A leucine on a helix of the target, a bacterial DUF4258 domain-containing protein, lay among the aromatic rings of a 65-residue minibinder. Nearby, the site offered more nonpolar side chains along with lysines, glutamines and asparagines.

Target sequence: MSNAAKKLSKQVLRSSGRTAANNLAEQLFMKQVKSNPLSGAKHLKNIIMNDSRWLASKGWIKMEQTKILKNGSKVVIHFVYNTITRKTADFKFK

Starting binder sequence: MFEEEKEKLIREIEAAMSETSDPEAKAKYKEFIEYIRTEVDTEQELRDVLDFFEDYRARNLAKNQ

Backbone model:
């Protein structure tokens, strides 16, 4: 009963990027970012905020944290930050 | 001190690796060890790795029991 009705939400529109970590470095960086999201984060000012959950008119901006591992690989995490409520959400690897 | 804590954790992971016959688990334990040796510089980083290792080990032990 009702799987189709439950999945009519718009939760995945405009979400680009993956939420699952591929390796330990990504797992650890995601934990670190969620624990301290704004430490060293960059505001991505040219991103159009067109997801109905994260509208700029409601105070949402797109943020980025990047970690460059000593082995040369790079992990990039994007998330949204509300400058009014100070909430964070929608953490994803890019 | 800190380096001793790193080596202690590495030995614990090596023991877990030798106790399993699951190649995926062995590869994951090798990943933990390599990360500790190359990327961990602070006690906080070591604790974070320890937490992930303990969680993975507990799930692996439950699977084997």
């Amino acid at each position: 009963m009702s799987n189709a009705a439950k999945k009519l939400s718009k939760q995945v529109l405009r979400s680009s990027g993956r939420t699952a970590a591929n390796n330990l470095a990504e797992q650890l960086f995601m934990k670190q970012v969620k624990s301290n999201p704004l430490s060293g984060a960059k505001h991505l000012k040219n991103i159009i905020m067109n997801d109905s959950r994260w509208l700029a008119s409601k105070g949402w901006i797109k943020m980025e944290q990047t970690k460059i591992l000593k082995n040369g690989s790079k992990v990039v995490i994007h998330f949204v930050y509300n400058t009014i409520t100070r909430k964070t959400a929608d953490f994803k690897f890019k | 001190m800190f380096e001793e804590e790193k080596e202690k954790l590495i030995r614990e992971i090596e023991a877990a690796m030798s106790e399993t016959s699951d190649p995926e688990a062995k590869a994951k334990y090798k990943e933990f060890i390599e990360y500790i040796r190359t990327e961990v510089d602070t006690e906080q980083e070591l604790r974070d790795v320890l937490d992930f290792f303990e969680d993975y080990r507990a799930r692996n032990l439950a699977k084997n029991q």

All structures here were computed, and every statement about binding is a prediction drawn from a modelled interface, not a measurement. Each design was made by mutating the parent, the best binder found up to that point.

The first design changed phenylalanine 32 to leucine, glutamates 39 and 45 to aspartate, and aspartate 48 to tyrosine. In the parent, Phe32 rested on target Leu24, and Glu39 lay against target Leu69 and Lys70 while hydrogen-bonding to the backbone of Lys70 and Asn71. Glu45 grazed target Lys67, and Asp48 formed a salt bridge with target Lys31. Predicted binding was greatly reduced, with no reliable placement of the binder. The shorter Asp39 may have failed to reach the target backbone.

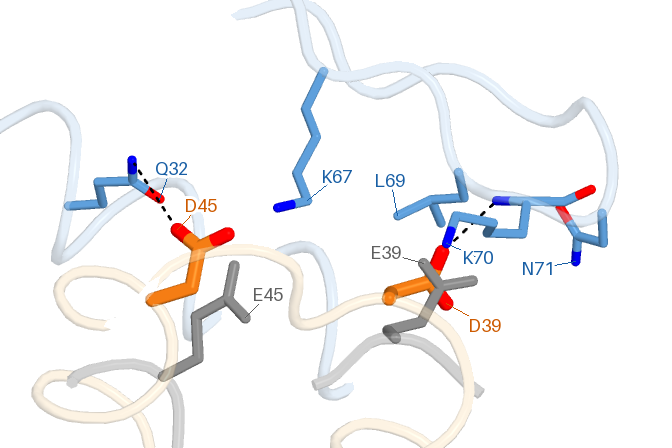
Glutamates 39 and 45 to aspartate, with old side chains gray, new ones orange, and target Gln32, Lys67, Leu69, Lys70 and Asn71 blue. Throughout, dashed lines are the polar contacts of just the one model drawn; the text follows the consensus of the predictions, so the two can differ.

The second design changed lysine 28 to glutamate, glutamate 39 to lysine, aspartate 41 to serine and phenylalanine 52 to leucine. Lys28 had hydrogen-bonded to target Gln27, both acids had met target Lys70, and Phe52 had covered target Leu24, Gln27, Leu28 and Lys31. The modelled interaction became much weaker and its geometry uncertain, possibly because Lys39 repelled target Lys70.

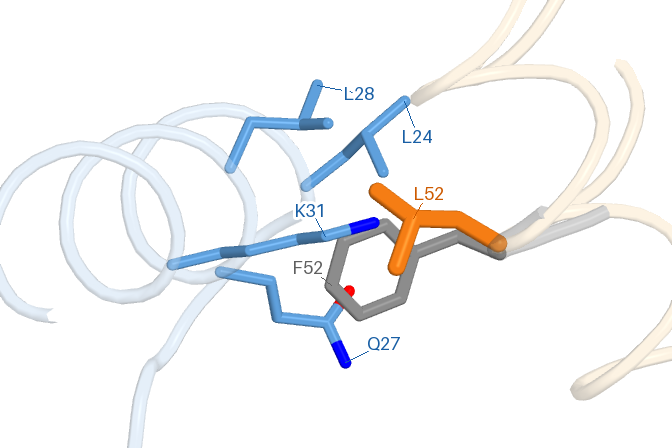
Phenylalanine 52 to leucine, overlaid on the parent's pose, with target Leu24, Gln27, Leu28 and Lys31.

Next came glutamate 31 to phenylalanine, phenylalanine 32 to methionine, tyrosine 35 to alanine and phenylalanine 52 to lysine. All the original residues touched target Leu24, and Tyr35 also reached target Ala25 and Leu28. The combination was computed to be highly unfavorable and gave no dependable structure. It probably dismantled the nonpolar surface around the target leucines.

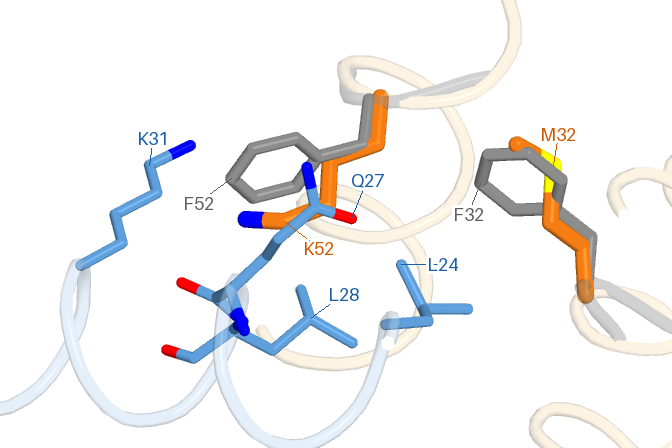
Phenylalanine 52 to lysine and phenylalanine 32 to methionine, overlaid on the parent's pose, near target Leu24 and Leu28.

Lysine 28 to glutamate, glutamate 31 to aspartate, phenylalanine 32 to glutamate and phenylalanine 52 to tyrosine altered residues gathered around target Leu24 and Gln27. Predicted binding fell sharply, and the new contacts could not be assigned. Placing a charge against a leucine was one likely cost.

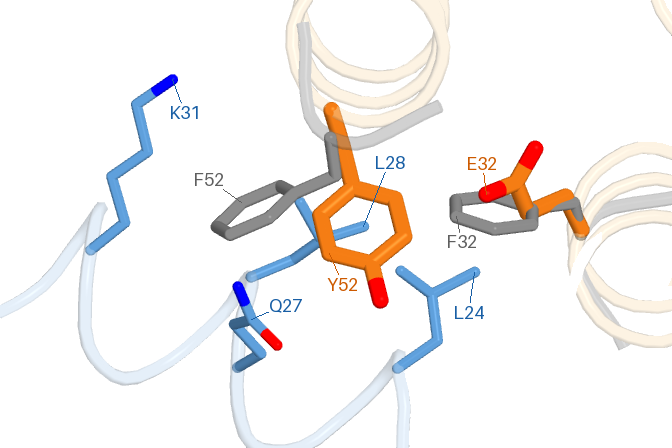
Phenylalanine 52 to tyrosine and phenylalanine 32 to glutamate, with target Leu24, Gln27, Leu28 and Lys31.

The fifth design paired glutamate 45 to aspartate with aspartate 48 to leucine, at positions facing target Lys67 and Lys31, respectively. Predicted binding was essentially unchanged, and the parent was retained. Asp45 hydrogen-bonded to target Gln32, and Leu48 settled against target Leu28 and Gln32. However, binder Val49 left target Leu28 and binder Asp51 lost its salt bridge to target Lys31, so gains and losses apparently cancelled.

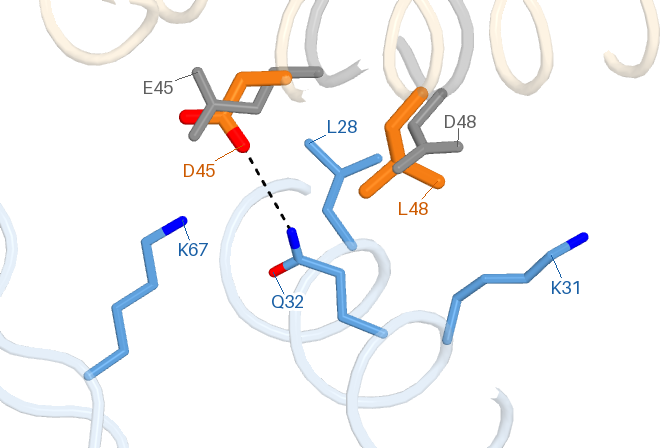
Aspartate 48 to leucine and glutamate 45 to aspartate, with target Leu28, Lys31, Gln32 and Lys67.

Glutamate 39 to tyrosine and aspartate 48 to glutamine replaced acids beside target Lys70 and Lys31. The modelled interaction weakened greatly, leaving no trustworthy arrangement. Removing negative charge near these lysines may have contributed.

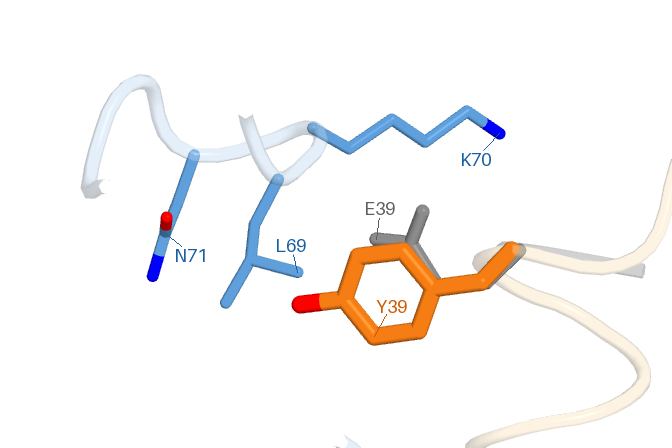
Glutamate 39 to tyrosine, with target Leu69, Lys70 and Asn71.

The seventh design changed threonine 38 to isoleucine and valine 49 to alanine. Thr38 had brushed target Lys70, while Val49 leaned on target Leu28. Predicted binding was reduced, and the binder's position was uncertain. Alanine was perhaps too small to maintain the leucine contact.

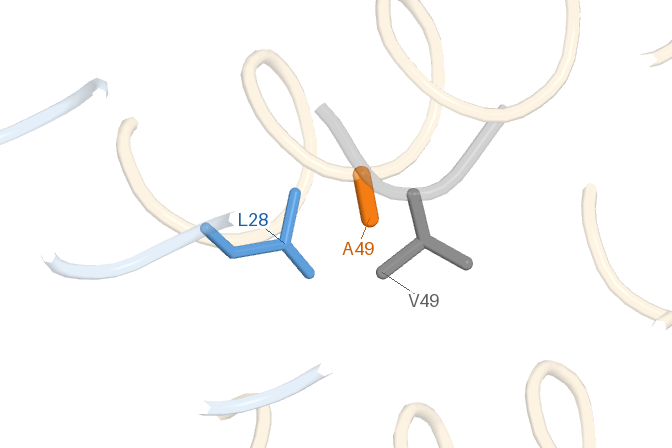
Valine 49 to alanine, beside target Leu28.

Lysine 28 to glutamate and glutamate 31 to arginine reversed neighboring charges. Lys28 had hydrogen-bonded to target Gln27, and Glu31 to the backbone of target Leu24. This exchange was computed to be very unfavorable, with no well-defined complex. A carboxylate can accept a hydrogen bond from a backbone amide, whereas an arginine side chain cannot, which may have mattered.

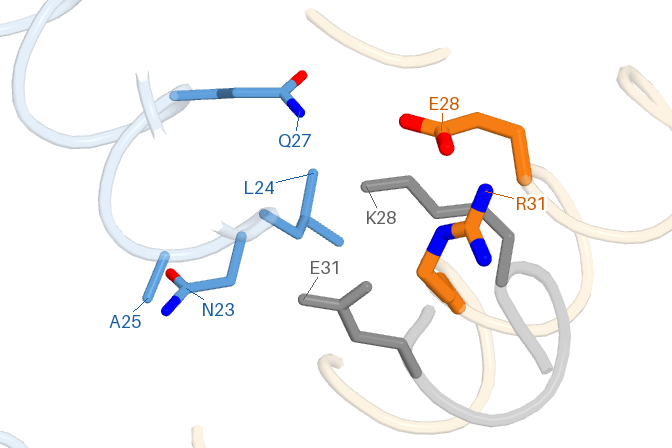
Glutamate 31 to arginine and lysine 28 to glutamate, near target Leu24 and Gln27.

The same partners of target Gln27 and Leu24 were then mutated differently, lysine 28 to serine and glutamate 31 to leucine. Predicted binding dropped steeply, again without a reliable structure. Charge reversal was therefore not required for a loss, and removal of the Glu31 hydrogen bond was a plausible common cause.

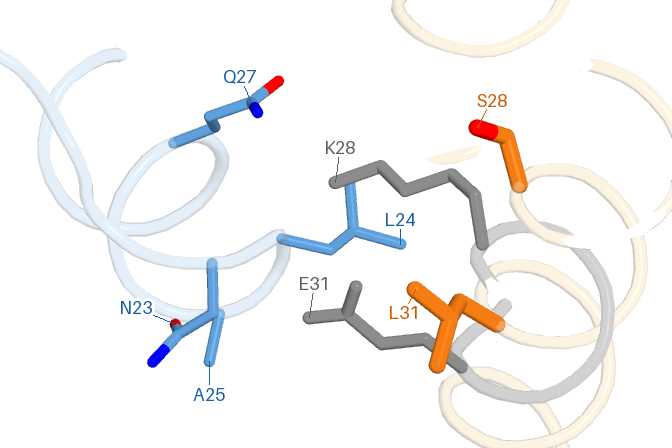
Glutamate 31 to leucine and lysine 28 to serine, near target Leu24 and Gln27.

The tenth design combined threonine 38 to valine with phenylalanine 52 to threonine. Thr38 had skimmed target Lys70, and Phe52 had stretched along the target helix from Leu24 to Lys31. The modelled interaction became much stronger, and this design became the parent. Val38 remained peripheral, Thr52 rested on target Gln27, and binder Lys28 lost its hydrogen bond to that glutamine. These sparser contacts did not explain the gain, although removing a bulky ring may have let the binder seat better.

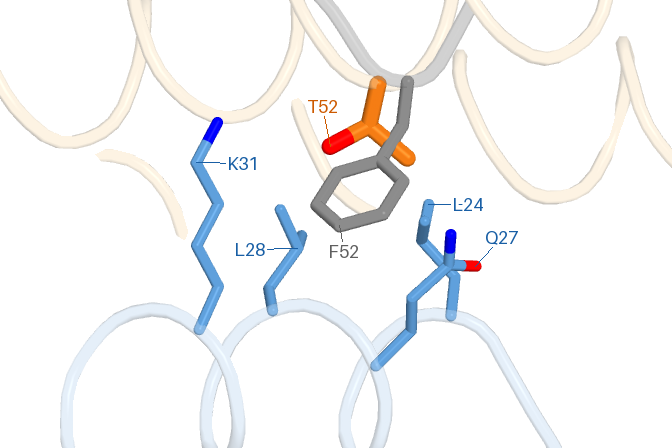
Phenylalanine 52 to threonine, with target Leu24, Gln27, Leu28 and Lys31.

Glutamate 45 to aspartate and aspartate 48 to leucine were then repeated in the new parent. Here Glu45 grazed target Lys67, and Asp48 made only glancing contact with target Leu28 and Lys31. Predicted binding was improved, and both mutations were kept. Leu48 nestled against target Leu28 and Lys31, Thr52 gained a hydrogen bond to that lysine, and Asp45 had no persistent partner. A neutral pair had become useful, perhaps because Asp48 no longer had a salt bridge to give up.

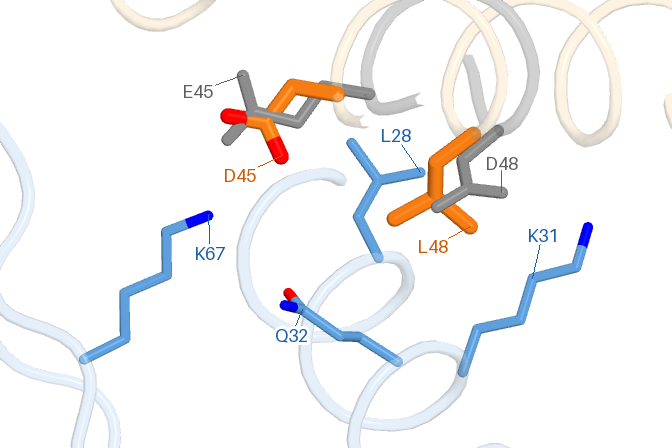
Aspartate 48 to leucine and glutamate 45 to aspartate, near target Leu28, Lys31, Gln32 and Lys67.

Glutamate 39 to tyrosine was next joined by threonine 52 to asparagine. Glu39 had held the target loop at Lys70 and Asn71, and Thr52 now contacted target Leu28 and Lys31. The result was a far weaker modelled interaction with no credible placement. Both designs containing Tyr39 had fared badly, suggesting that the loop preferred a carboxylate, though neither isolated the mutation.

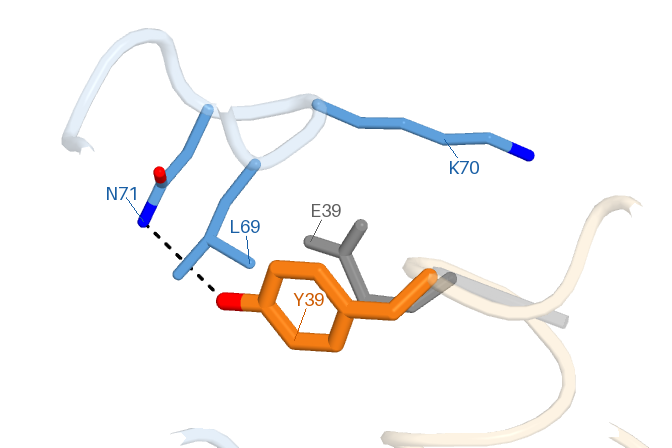
Glutamate 39 to tyrosine, beside target Leu69, Lys70 and Asn71.

Arginine 47 to lysine and aspartate 51 to serine affected residues without lasting target contacts. Predicted binding stayed about the same, and neither mutation was kept. Lys47 remained unengaged and Ser51 only brushed target Lys31, consistent with minor roles in this parent.

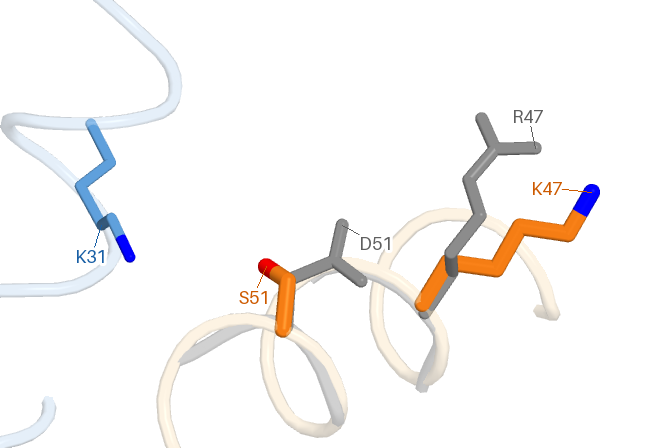
Aspartate 51 to serine and arginine 47 to lysine, with target Lys31.

The fourteenth design changed glutamate 31 to methionine, phenylalanine 32 to tyrosine, aspartate 41 to asparagine and leucine 48 to isoleucine. Glu31 and Phe32 had touched target Leu24, Asp41 had paired with target Lys70, and Leu48 had covered target Leu28 and Lys31. The set was computed to be strongly unfavorable, and its contacts were unresolved. Although sizes changed little, two interacting carboxylates were removed, a possible source of the loss.

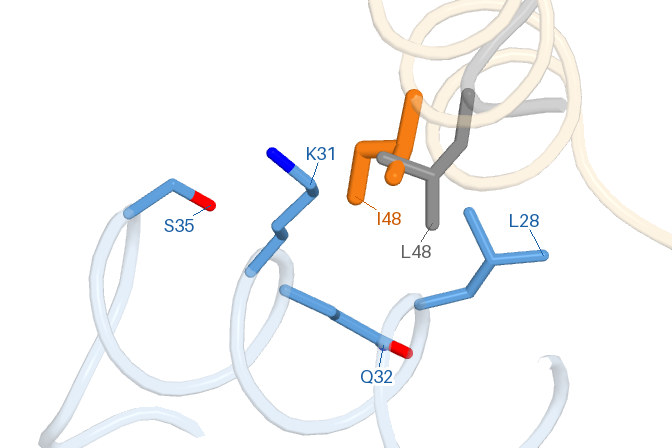
Leucine 48 to isoleucine, with target Leu28, Lys31, Gln32 and Ser35.

Phenylalanine 32 to valine and tyrosine 35 to phenylalanine altered the rings on target Leu24. In this parent, Tyr35 also hydrogen-bonded to target Lys67. Predicted binding was much reduced, and no convincing complex emerged. Either the smaller Val32 or the missing hydroxyl could have been responsible.

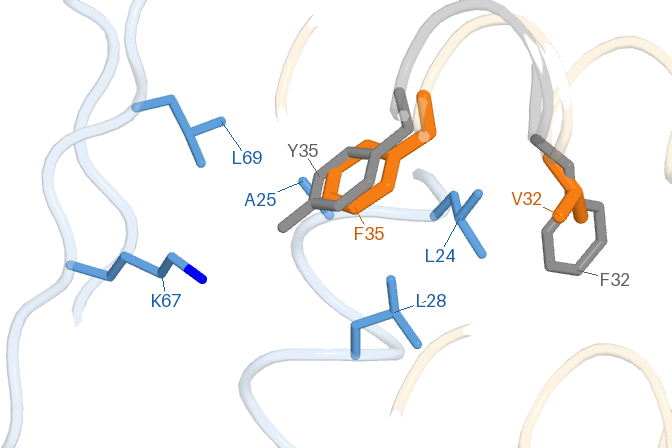
Tyrosine 35 to phenylalanine and phenylalanine 32 to valine, near target Leu24, Ala25, Leu28 and Lys67.

Another design made phenylalanine 32 to isoleucine and tyrosine 35 to leucine, both against target Leu24, with valine 38 to tyrosine and aspartate 41 to tryptophan, both beside target Lys70. The modelled interaction weakened markedly, and the binder shifted. Ile32 scarcely reached target Leu24, Leu35 kept target Leu24 and Ala25 but lost Leu28 and Lys67, Tyr38 lay on target Lys70, and Trp41 grazed target Lys67. Binder Glu31 left target Leu24, while Glu39 gave up the target Lys70 backbone and bonded to target Lys67 and Gln32. These new contacts, and that of Asp45 with target Leu28, apparently could not replace the original fit.

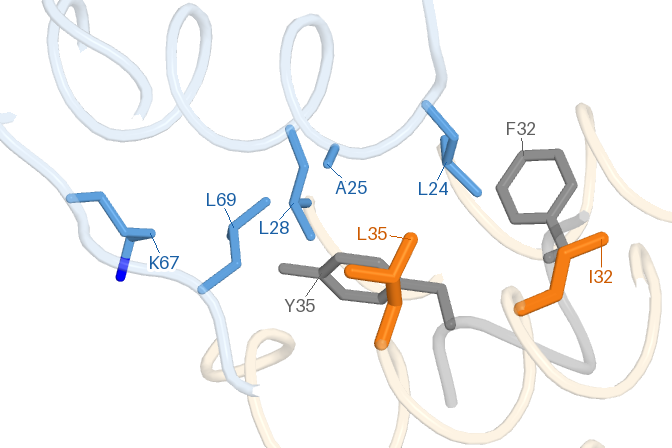
Tyrosine 35 to leucine and phenylalanine 32 to isoleucine, near target Leu24, Ala25, Leu28 and Lys67.

The seventeenth design changed phenylalanine 2 to leucine, glutamate 14 to lysine, alanine 15 to threonine and aspartate 55 to glutamate. None of the old residues touched the target consistently. Predicted binding improved, and all four mutations were carried forward. Glu55 formed a salt bridge with target Lys31, and Thr52 traded its hydrogen bond to that lysine for packing. Glutamate's extra reach was the likeliest explanation, although the other mutations, still out of contact, may have acted indirectly.

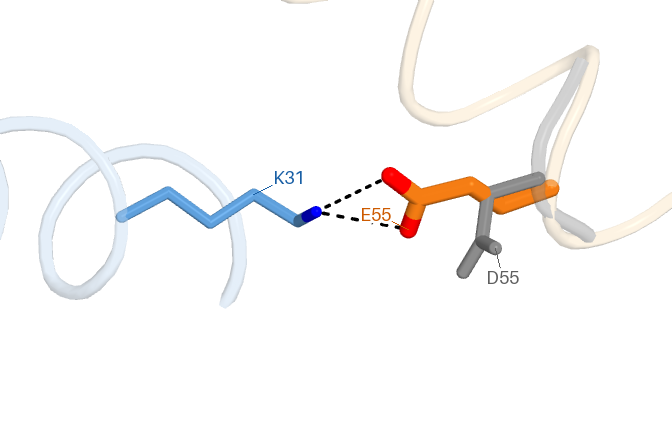
Aspartate 55 to glutamate, with target Lys31.

Glutamate 31 to lysine and tyrosine 35 to valine replaced the partner of the target Leu24 backbone and the ring spanning target Leu24, Ala25 and Leu28. The pair was computed to be highly unfavorable, and the binder could not be placed reliably. Lysine presumably could not accept the hydrogen bond, nor valine cover the same surface.

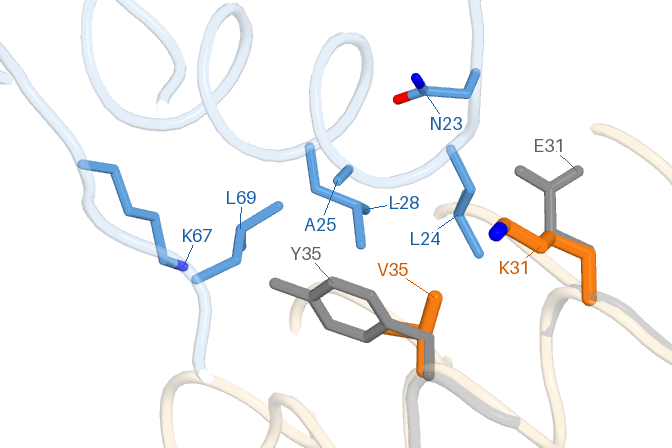
Tyrosine 35 to valine and glutamate 31 to lysine, overlaid on the parent's pose, near target Leu24, Ala25, Leu28 and Lys67.

Glutamate 31 to aspartate and tyrosine 35 to phenylalanine trimmed a methylene and a hydroxyl from the same neighbors of target Leu24. Predicted binding was greatly reduced. Phe35 retained the nonpolar contacts but lacked the hydrogen bond to target Lys67, and Asp31 hardly reached target Leu24. Packing alone therefore seemed insufficient, although the two mutations' effects could not be separated.

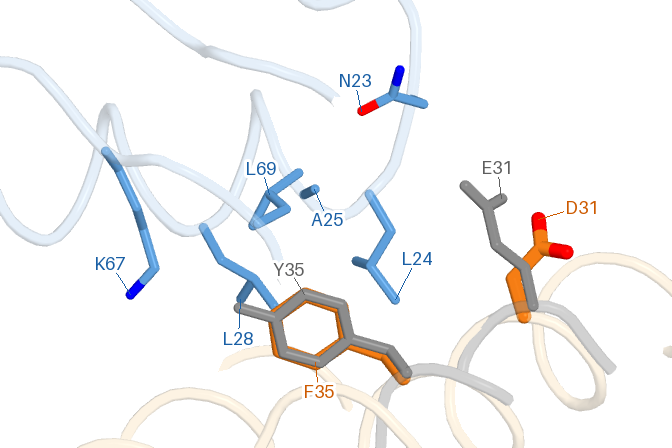
Tyrosine 35 to phenylalanine and glutamate 31 to aspartate, near target Leu24, Ala25, Leu28 and Lys67.

The seventeenth design was the best overall, with a confidently modelled interface and predicted binding far stronger than at the start. Its new residues were Leu2, Lys14, Thr15, Val38, Asp45, Leu48, Thr52 and Glu55.

Final binder sequence: MLEEEKEKLIREIKTAMSETSDPEAKAKYKEFIEYIRVEVDTEQDLRLVLDTFEEYRARNLAKNQ

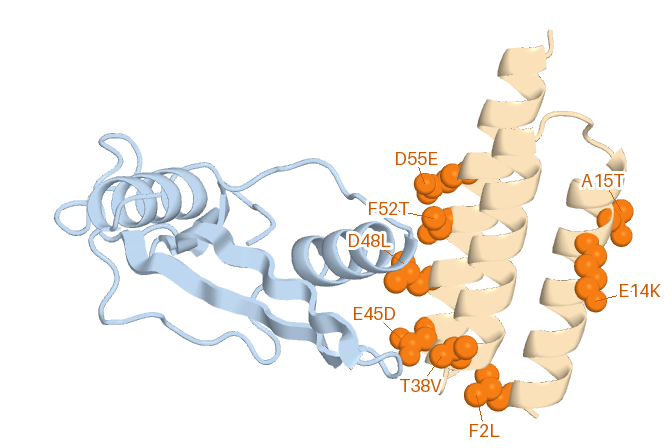
The final complex, with the target pale blue, the binder pale orange, and side chains that differ from the start as orange spheres.

Overall, the predictions favored a binder that covered target Leu24 and Leu28 and surrounded them with polar groups of suitable reach. On the binder's second helix, this meant Glu31 for the target Leu24 backbone, aromatic Phe32 for its side chain, Tyr35 for both leucines and target Lys67, and Glu39 for the target loop backbone. Asp41, just beyond that helix, supplied a charge for target Lys70. Every design that altered these positions fared far worse, though always with several mutations at once.

The third helix allowed more adjustment. There the predictions favored nonpolar Leu48 and small Thr52 against target Leu28 and Lys31, Asp45 beside target Gln32, and the long acid Glu55 reaching target Lys31, each introduced alongside other mutations. They argued against shortening, neutralizing or reversing the acids at binder positions 31, 39 and 41, shrinking the rings at 32 and 35, or removing the Tyr35 hydroxyl.